User: An exposed phenylalanine sits on a helix beside acidic residues in this site on translation machinery-associated protein 16 (isoform X1) from Monomorium pharaonis. How does a nanobody meet it?

Target sequence: MTGIKGKGKKDLLKTKKILHPNSRKINAIVKRSHKSANKQKSKLLNTIKHQLVGEKLMWFKQNMFPDECQWSEFDLADLLIKYIGRNDEELEQIEIKRSIGRRGRQHASREDVILMTKKEEQTQFDTCGIEIPNLFNRKQREMLRDWDGDLKLLPNFKFRRFGRKHLTDAVNREMQRIEKDG

Starting nanobody: QVQLVESGGGSVQAGGSLRLSCAASGSISNILIMGWFRQAPGKEREGVAALLIQIGSTYYADSVKGRFTVSLDNAKNTVYLQMNSLKPEDTALYYCAARLFDSRGDGSFVDSAYWGQGTQVTVSA

A model of the two together, with the target as the first chain:
């Protein structure tokens, strides 16, 4: 219709006629406004998805080990577990404030968001893996280190999934390793 | 710092059972993996079983699979190795080992782990 839906609004205003309620023109305008609204919703969701990926990558940029270290599945597992638990200090502060008894439900919405996020990330770790740039690739680590947060550069990263399976395989290899003890 | 204290070793006849314990103290919230290794005289140290504390997965060497079980008592911060149907070939010095978060090494569990003193298991024919 008008204003809210842009193109549909302009078309209706341009006619300056009282349209019959069930006319073909009104039905066409309604259909176009639904399509425009769905496109805008999809665009917003994609923008939010990119922002969330960007926040994840910024955390890994700030917390990944120096390049001098030889990266292993154990180092990556350590980093992933730290990532899943990154808000644990905040959870502890919320619990401390609740135990004092002044406002039992204060921060309940924030607490719920943190717990839901942590549960989802733990599930990803336990199943399909958490999707991050391939930190075993030196060029990918270097690119992440130099990244300034520009979301347009996200397609340059080579994403892989890492989780329980990768750590499990690494432990199995270590348990099969034979080493002479002097 | 993590300290590991093994117990439960001893002598037993073939077909018998023993239960080894590994009590962990110190900064135990940082433990990623706890494992059992063994070394017989004149032989190389070999992995026996491991428990990934954070995710609950377990691993066993083929030679002990079905006979040995690793488990965790969170309340006591103790990992157990239940050894059933023991054979003379199981005779060895058994070590508990733990790898922590934030341990930086070459990616080797053995090189970056904290180790217990070992407990002797002897299985007579």
């Amino acid at each position: 219709m008008t204003g809210i839906k842009g193109k549909g609004k302009k078309d209706l205003l341009k006619t300056k006629k009282i349209l019959h309620p069930n006319s073909r023109k009104i039905n066409a305008i309604v259909k176009r406004s639904h399509k425009s609204a769905n496109k805008q919703k999809s665009k917003l969701l994609n923008t939010i998805k990119h922002q969330l990926v960007g926040e994840k990558l910024m955390w890994f940029k700030q917390n990944m080990f120096p390049d001098e270290c030889q990266w292993s599945e154990f180092d990556l597992a350590d980093l992933l577990i730290k990532y899943i638990g990154r808000n644990d200090e905040e959870l502890e502060q919320i619990e401390i404030k609740r135990s004092i008894g002044r406002r039992g439900r204060q921060h309940a919405s924030r607490e719920d968001v943190i717990l839901m996020t942590k549960k989802e990330e733990q599930t990803q770790f336990d199943t399909c893996g958490i999707e991050i740039p391939n930190l075993f690739n030196r060029k990918q680590r270097e690119m992440l280190r130099d990244w300034d947060g520009d979301l347009k550069l996200l397609p340059n990263f080579k994403f892989r999934r890492f989780g329980r399976k990768h750590l499990t395989d690494a432990v199995n290899r270590e348990m099969q390793r034979i080493e002479k003890d002097g | 710092q993590v300290q590991l204290v093994e117990s439960g070793g001893g002598s037993v006849q073939a077909g018998g059972s023993l239960r080894l314990s590994c009590a962990a103290s110190g900064s135990i919230s940082n433990i990623l993996i706890m494992g059992w290794f063994r070394q017989a005289p004149g032989k190389e140290r070999e992995g026996v079983a491991a428990l990934l504390i954070q995710i609950g997965s377990t691993y066993y060497a083929d030679s002990v699979k079905g006979r040995f079980t690793v488990s965790l008592d969170n309340a006591k911060n103790t990992v157990y190795l239940q050894m059933n149907s023991l054979k003379p070939e199981d005779t060895a010095l058994y070590y508990c080992a733990a790898r922590l978060f934030d341990s930086r090494g070459d990616g080797s569990f053995v090189d970056s782990a904290y180790w217990g003193q070992g407990t002797q298991v002897t299985v007579s024919a």

Advisor: All structures and changes in binding here are computed, not measured. Numbering runs sequentially along each chain, without an antibody scheme.

That phenylalanine is the target's F74, covered by the binder's I33 in CDR1 and R99 in CDR3. CDR3 also meets the target's D75, D78, K82, E174 and R177. CDR2 lies against target I81, F125, R164, L167 and V171, and the framework against M175 and I178.

User: What happens with Q54W in CDR2 and R99D in CDR3?

Advisor: The variant ranks lower than the start, with no reliable pose. Q54 originally rests on target I81, while R99 forms a salt bridge with target D75. Aspartate would put like charges together, though the bulky tryptophan may also contribute.

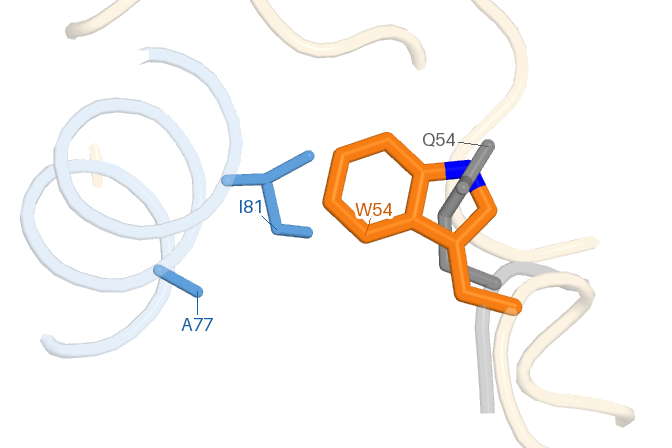
Q54W overlaid on the earlier pose near target A77 and I81, with the old side chain gray, the new one orange and target residues blue. Dashes in these pictures mark polar contacts in a single prediction; the text follows the consensus of the predictions, so the two can differ.

User: And N30D, R99Y and D106P?

Advisor: These are predicted to be deleterious, and the binder's placement becomes uncertain. N30 and D106 have no lasting target contacts to lose. Tyrosine might cover target F74, but cannot replace arginine's charge pairing with D75.

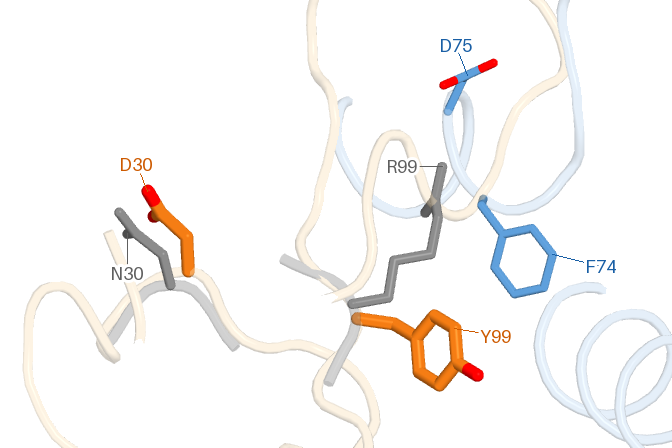
R99Y and N30D overlaid on the earlier pose, with target F74 and D75.

User: What about I33M with I55W?

Advisor: The pair ranks lower and yields no dependable pose. In the start, I33 touches target F74, and I55 fits against target F125 and R164, its backbone hydrogen bonding to the latter. Tryptophan may be too large there, but the changes are not separated.

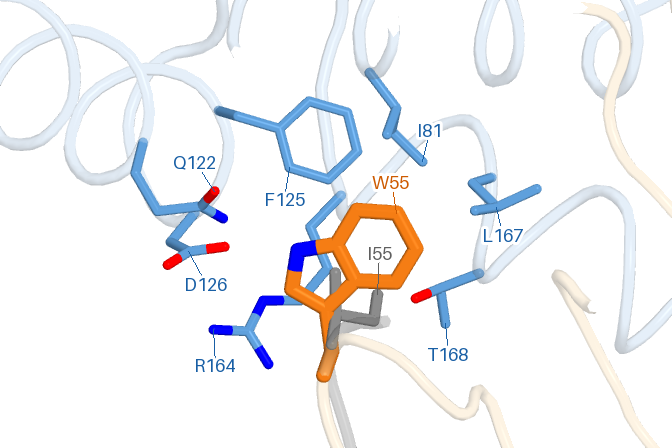
I55W overlaid on the earlier pose, among target residues including I81, F125, R164 and L167.

User: How do L52W and Y59L fare in CDR2?

Advisor: They are computed to be unfavorable, with the docking unresolved. L52 lies against target L167 and V171, and Y59 against V171 and N172. Enlarging one while shrinking the other plausibly spoils the fit along this helix.

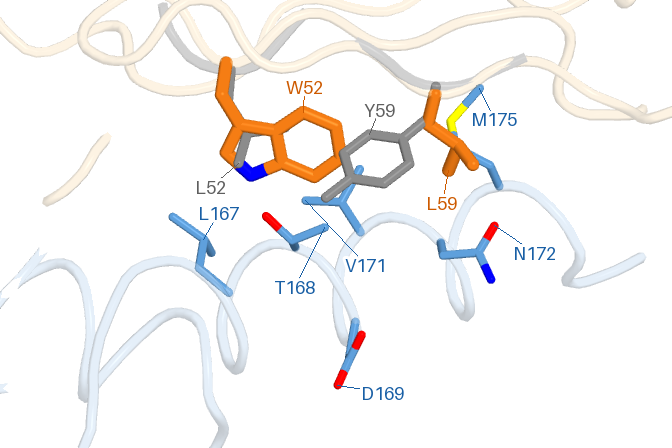
Y59L and L52W overlaid on the earlier pose, near target L167, V171, N172 and M175.

User: What do F101L and D102G do in CDR3?

Advisor: The modelled interface improves greatly, making this the best design so far. L101 keeps phenylalanine's contact with target D78 but leaves I81. G102 retains the backbone hydrogen bond to D78 while shedding a carboxylate that sat close to it. Relieving that repulsion may outweigh losing the salt bridge to target K82, though neither change is tested alone. The binder's L32 also gains contact with F74, and S108 a hydrogen bond to target E174.

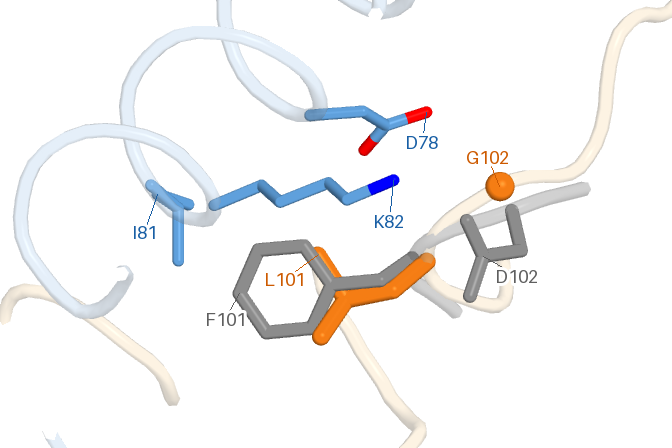
F101L and D102G beside target D78, I81 and K82.

User: From there, what about L32V and D106F?

Advisor: This variant ranks far lower, and no trustworthy pose emerges. Valine may be too short to reach target F74 as L32 does in CDR1. D106 has no stable target contact, so any effect there could be on the shape of CDR3.

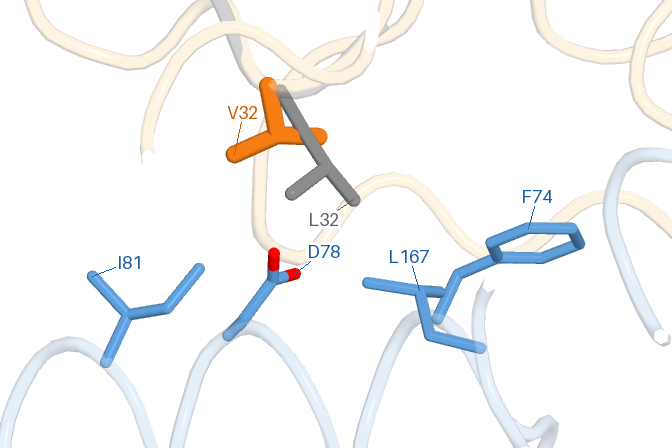
L32V overlaid on the earlier pose, with target F74, D78, I81 and L167.

User: And L52M with R99L?

Advisor: The combination is predicted to be deleterious. M52 adds target T168 to leucine's contacts. L99 still touches target F74, but the salt bridges R99 makes to D75 and, in the best design so far, D78 are gone. The binder's D111 also loses its pairing with target R177. Removing positive charge beside the aspartates is the likelier cost.

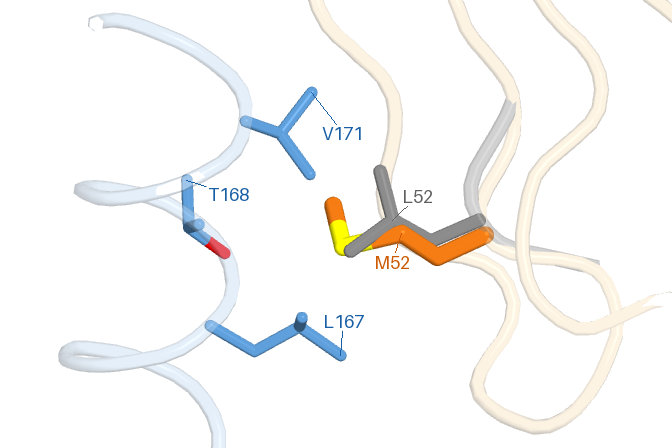
L52M against target L167, T168 and V171.

User: What if R99L comes with Q54A?

Advisor: That is computed to be strongly unfavorable, without a credible pose. Besides losing the same R99 salt bridges, the binder gives up the glutamine that reaches target I81. The larger drop suggests that Q54A adds harm, or that L52M cushions the previous variant.

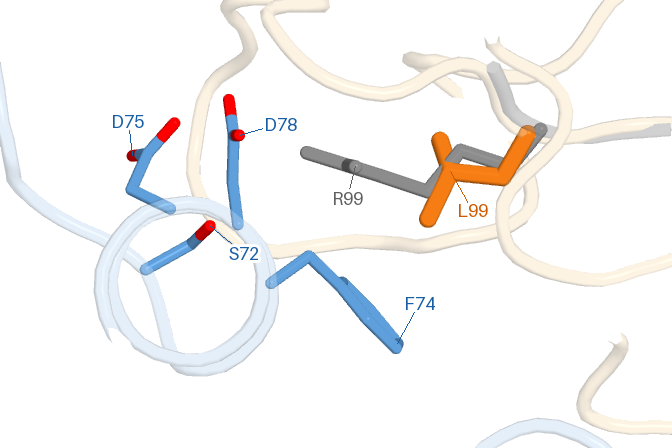
R99L with target S72, F74, D75 and D78.

User: How about L100G, L101I and S108P, all in CDR3?

Advisor: The modelled interface deteriorates sharply. G100 loses a marginal contact with target D78, and I101 only grazes that residue. P108 touches target E174 but lacks serine's hydrogen bonds to E174 and R177. The binder shifts, and CDR2 loses its hydrogen bonds to target R164. Glycine and proline may reshape the loop enough to disturb distant contacts.

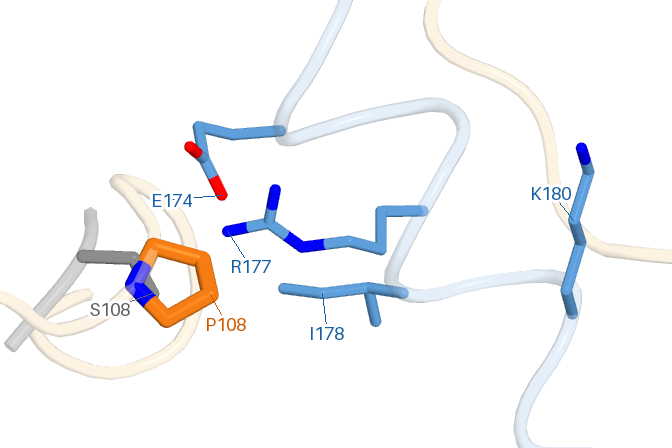
S108P near target E174, R177, I178 and K180.

User: What comes of I33V with L52M?

Advisor: The variant ranks higher and becomes the best design so far. V33 trades target F74 for V171, M52 meets T168 and V171 instead of L167 and V171, and the binder's I55 picks up L167. The D111 salt bridge to target R177 is lost. A smaller branched residue and a flexible methionine may fit this largely nonpolar helix face better together.

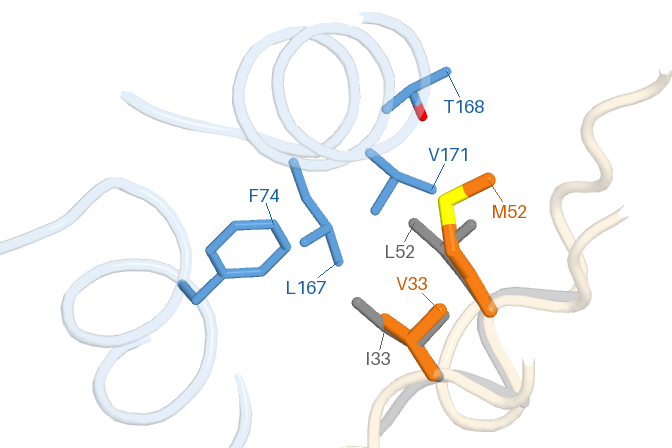
L52M and I33V with target F74, L167, T168 and V171.

User: What about L101R, G105V and F109L on that design?

Advisor: They are predicted to be beneficial, and carry forward into the best design so far. R101 keeps the contact with target D78 and adds a salt bridge, a plausible source of the gain. V105 makes no persistent contact, and L109 stays on target F74 and E174 while leaving M175. Elsewhere, V33 reaches F74 and I55 reaches target I81, although R104 loses a salt bridge to target D67.

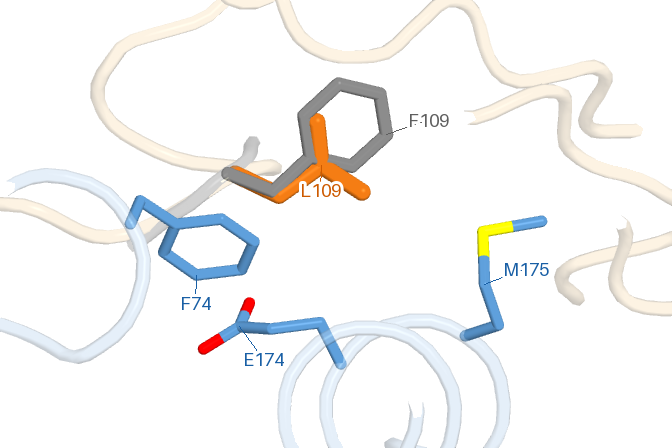
F109L beside target F74, E174 and M175.

User: And S57I, S103T and R104P?

Advisor: Together they rank much lower. In CDR2, I57 lies against target R164, L167 and T168, but lacks serine's hydrogen bond to R164. T103 and P104 merely brush target Q70, whereas R104 also skims acidic E68 and D75. The pose moves, taking V33 off target V171 and M52 off L167 and T168.

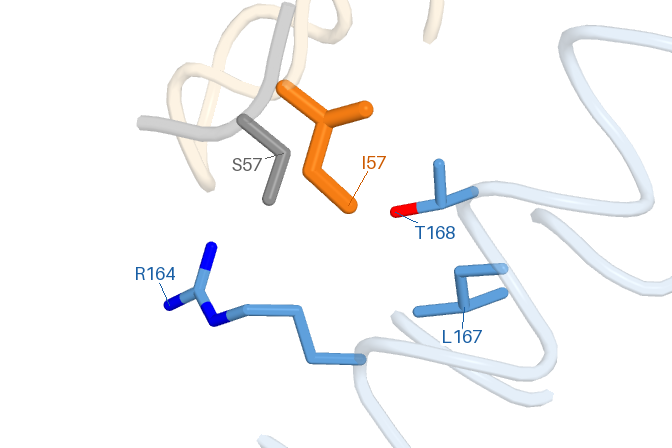
S57I against target R164, L167 and T168.

User: What do L32V, I55L and S57V give?

Advisor: The result is computed to be very unfavorable. V32 keeps target D78 but loses F74. L55 retains its backbone hydrogen bond to target R164, yet no longer nestles against R164 or L167. V57 replaces serine's hydrogen bond with nonpolar contact. Despite new polar contacts from CDR3, the framework loses R45's salt bridge to target E179 and G47's backbone bond to M175. Even conservative swaps seem to loosen this fit.

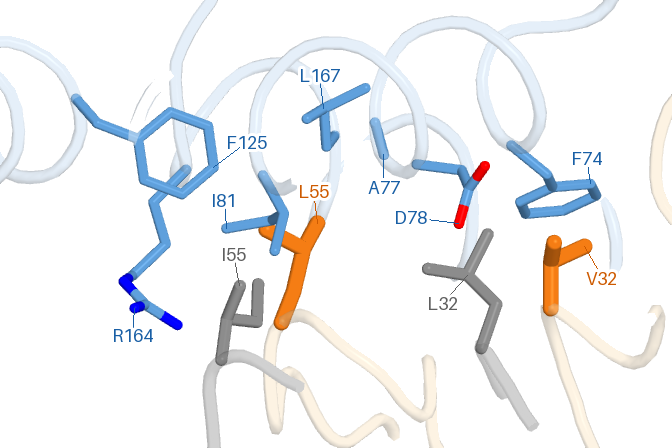
I55L and L32V among target residues including F74, D78, I81, F125, R164 and L167.

User: How do V105Y, G107S and S108F fare?

Advisor: The modelled interface deteriorates. Y105, like valine, finds no regular partner. G107's backbone hydrogen bond to target S72 and S108's hydrogen bond to target E174 give way to glancing contacts, and R99 loses target D75. This stretch of CDR3 appears to suit small residues.

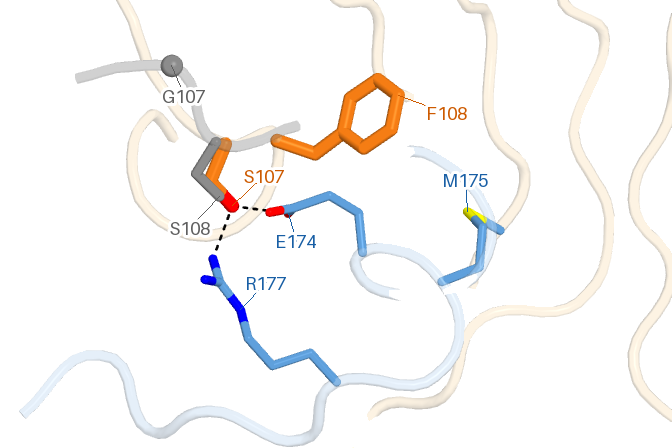
S108F and G107S near target E174, M175 and R177, with the old binder overlaid on the new pose.

User: What about S57I and R104P without S103T?

Advisor: This variant also ranks far lower, so the drop does not require S103T. Again I57 exchanges the hydrogen bond to target R164 for packing, P104 only skims target Q70, and the binder moves. Every variant replacing S57 fares badly, which suggests its hydroxyl matters, although other changes always accompany it.

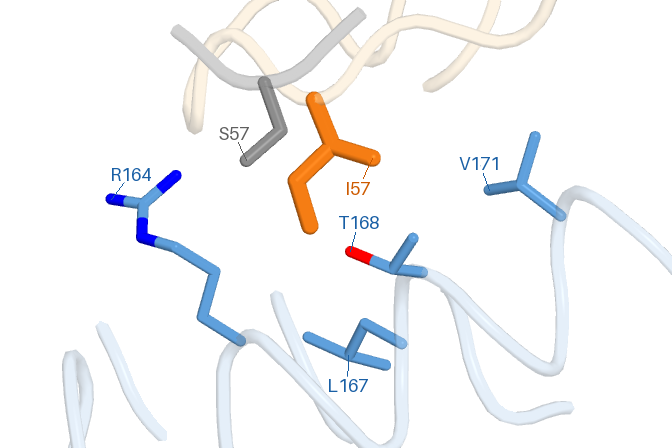
S57I with target R164, L167, T168 and V171.

User: And V33Y, S108Y and L109I?

Advisor: They are predicted to be strongly deleterious. Y33 keeps target F74 and V171 and adds a hydrogen bond to E174. However, Y108 loses its bond to E174, and I109 leaves both F74 and E174. In the shifted pose, R99 swaps target D75 for E174, and G102 lets go of D78. The added bulk probably displaces CDR3.

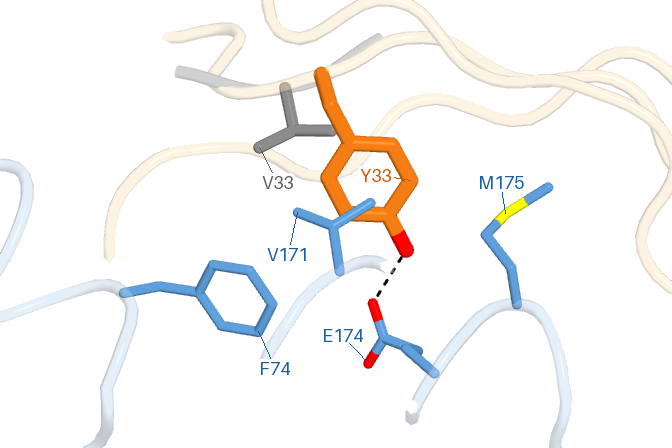
V33Y with target F74, V171, E174 and M175.

User: What happens with L32F, V33Q and Y59R?

Advisor: The variant ranks much lower, and its pose cannot be trusted. L32 and V33 normally cover target F74, while Y59 lies along target N172, M175 and Q176. Crowding, a polar group on a nonpolar patch or the lost aromatic ring could each contribute; the contacts cannot tell them apart.

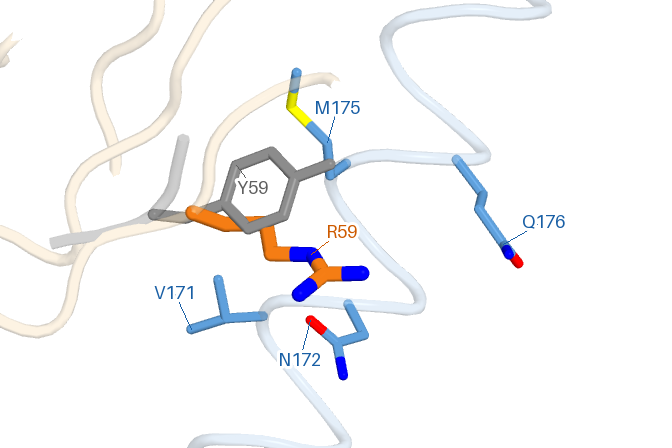
Y59R overlaid near target V171, N172, M175 and Q176.

User: Which design is best overall?

Advisor: It is the one carrying I33V, L52M, F101R, D102G, G105V and F109L. It ranks far higher than the start, and its interface is predicted with confidence.

Final nanobody: QVQLVESGGGSVQAGGSLRLSCAASGSISNILVMGWFRQAPGKEREGVAALMIQIGSTYYADSVKGRFTVSLDNAKNTVYLQMNSLKPEDTALYYCAARLRGSRVDGSLVDSAYWGQGTQVTVSA

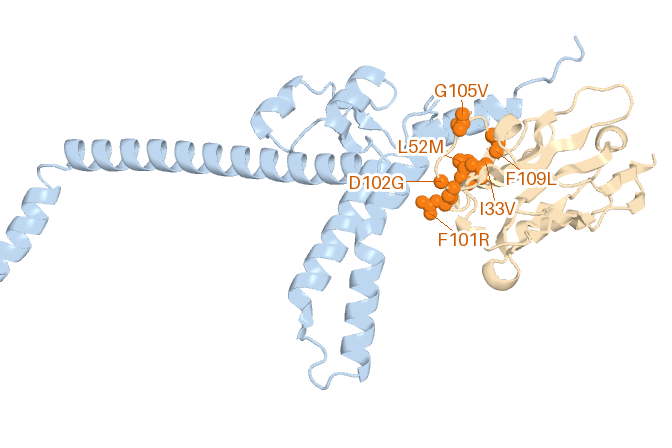
The final complex, with the target pale blue, the binder pale orange and side chains that differ from the start as orange spheres.

User: What does this target want from a binder?

Advisor: The predictions favor moderately sized nonpolar side chains around the target's F74, supplied by L32, V33 and L109. They favor positive charge facing target D75 and D78, from R99 and R101, with G102 offering a backbone hydrogen bond and no competing acid.

In CDR2, the preferred arrangement has M52 and I55 covering the surface around target L167, Q54 on target I81, and a small polar S57 bonding to target R164. Y59 and the framework enclose target M175, while small G107 and S108 hydrogen bond to target S72 and E174.

The predictions disfavor variants that remove R99's charge, shorten L32, make position 57 nonpolar, put proline in CDR3 or place large aromatics at 33, 52, 54, 55 or 108. Because the changes come in groups, each single-position preference remains an inference.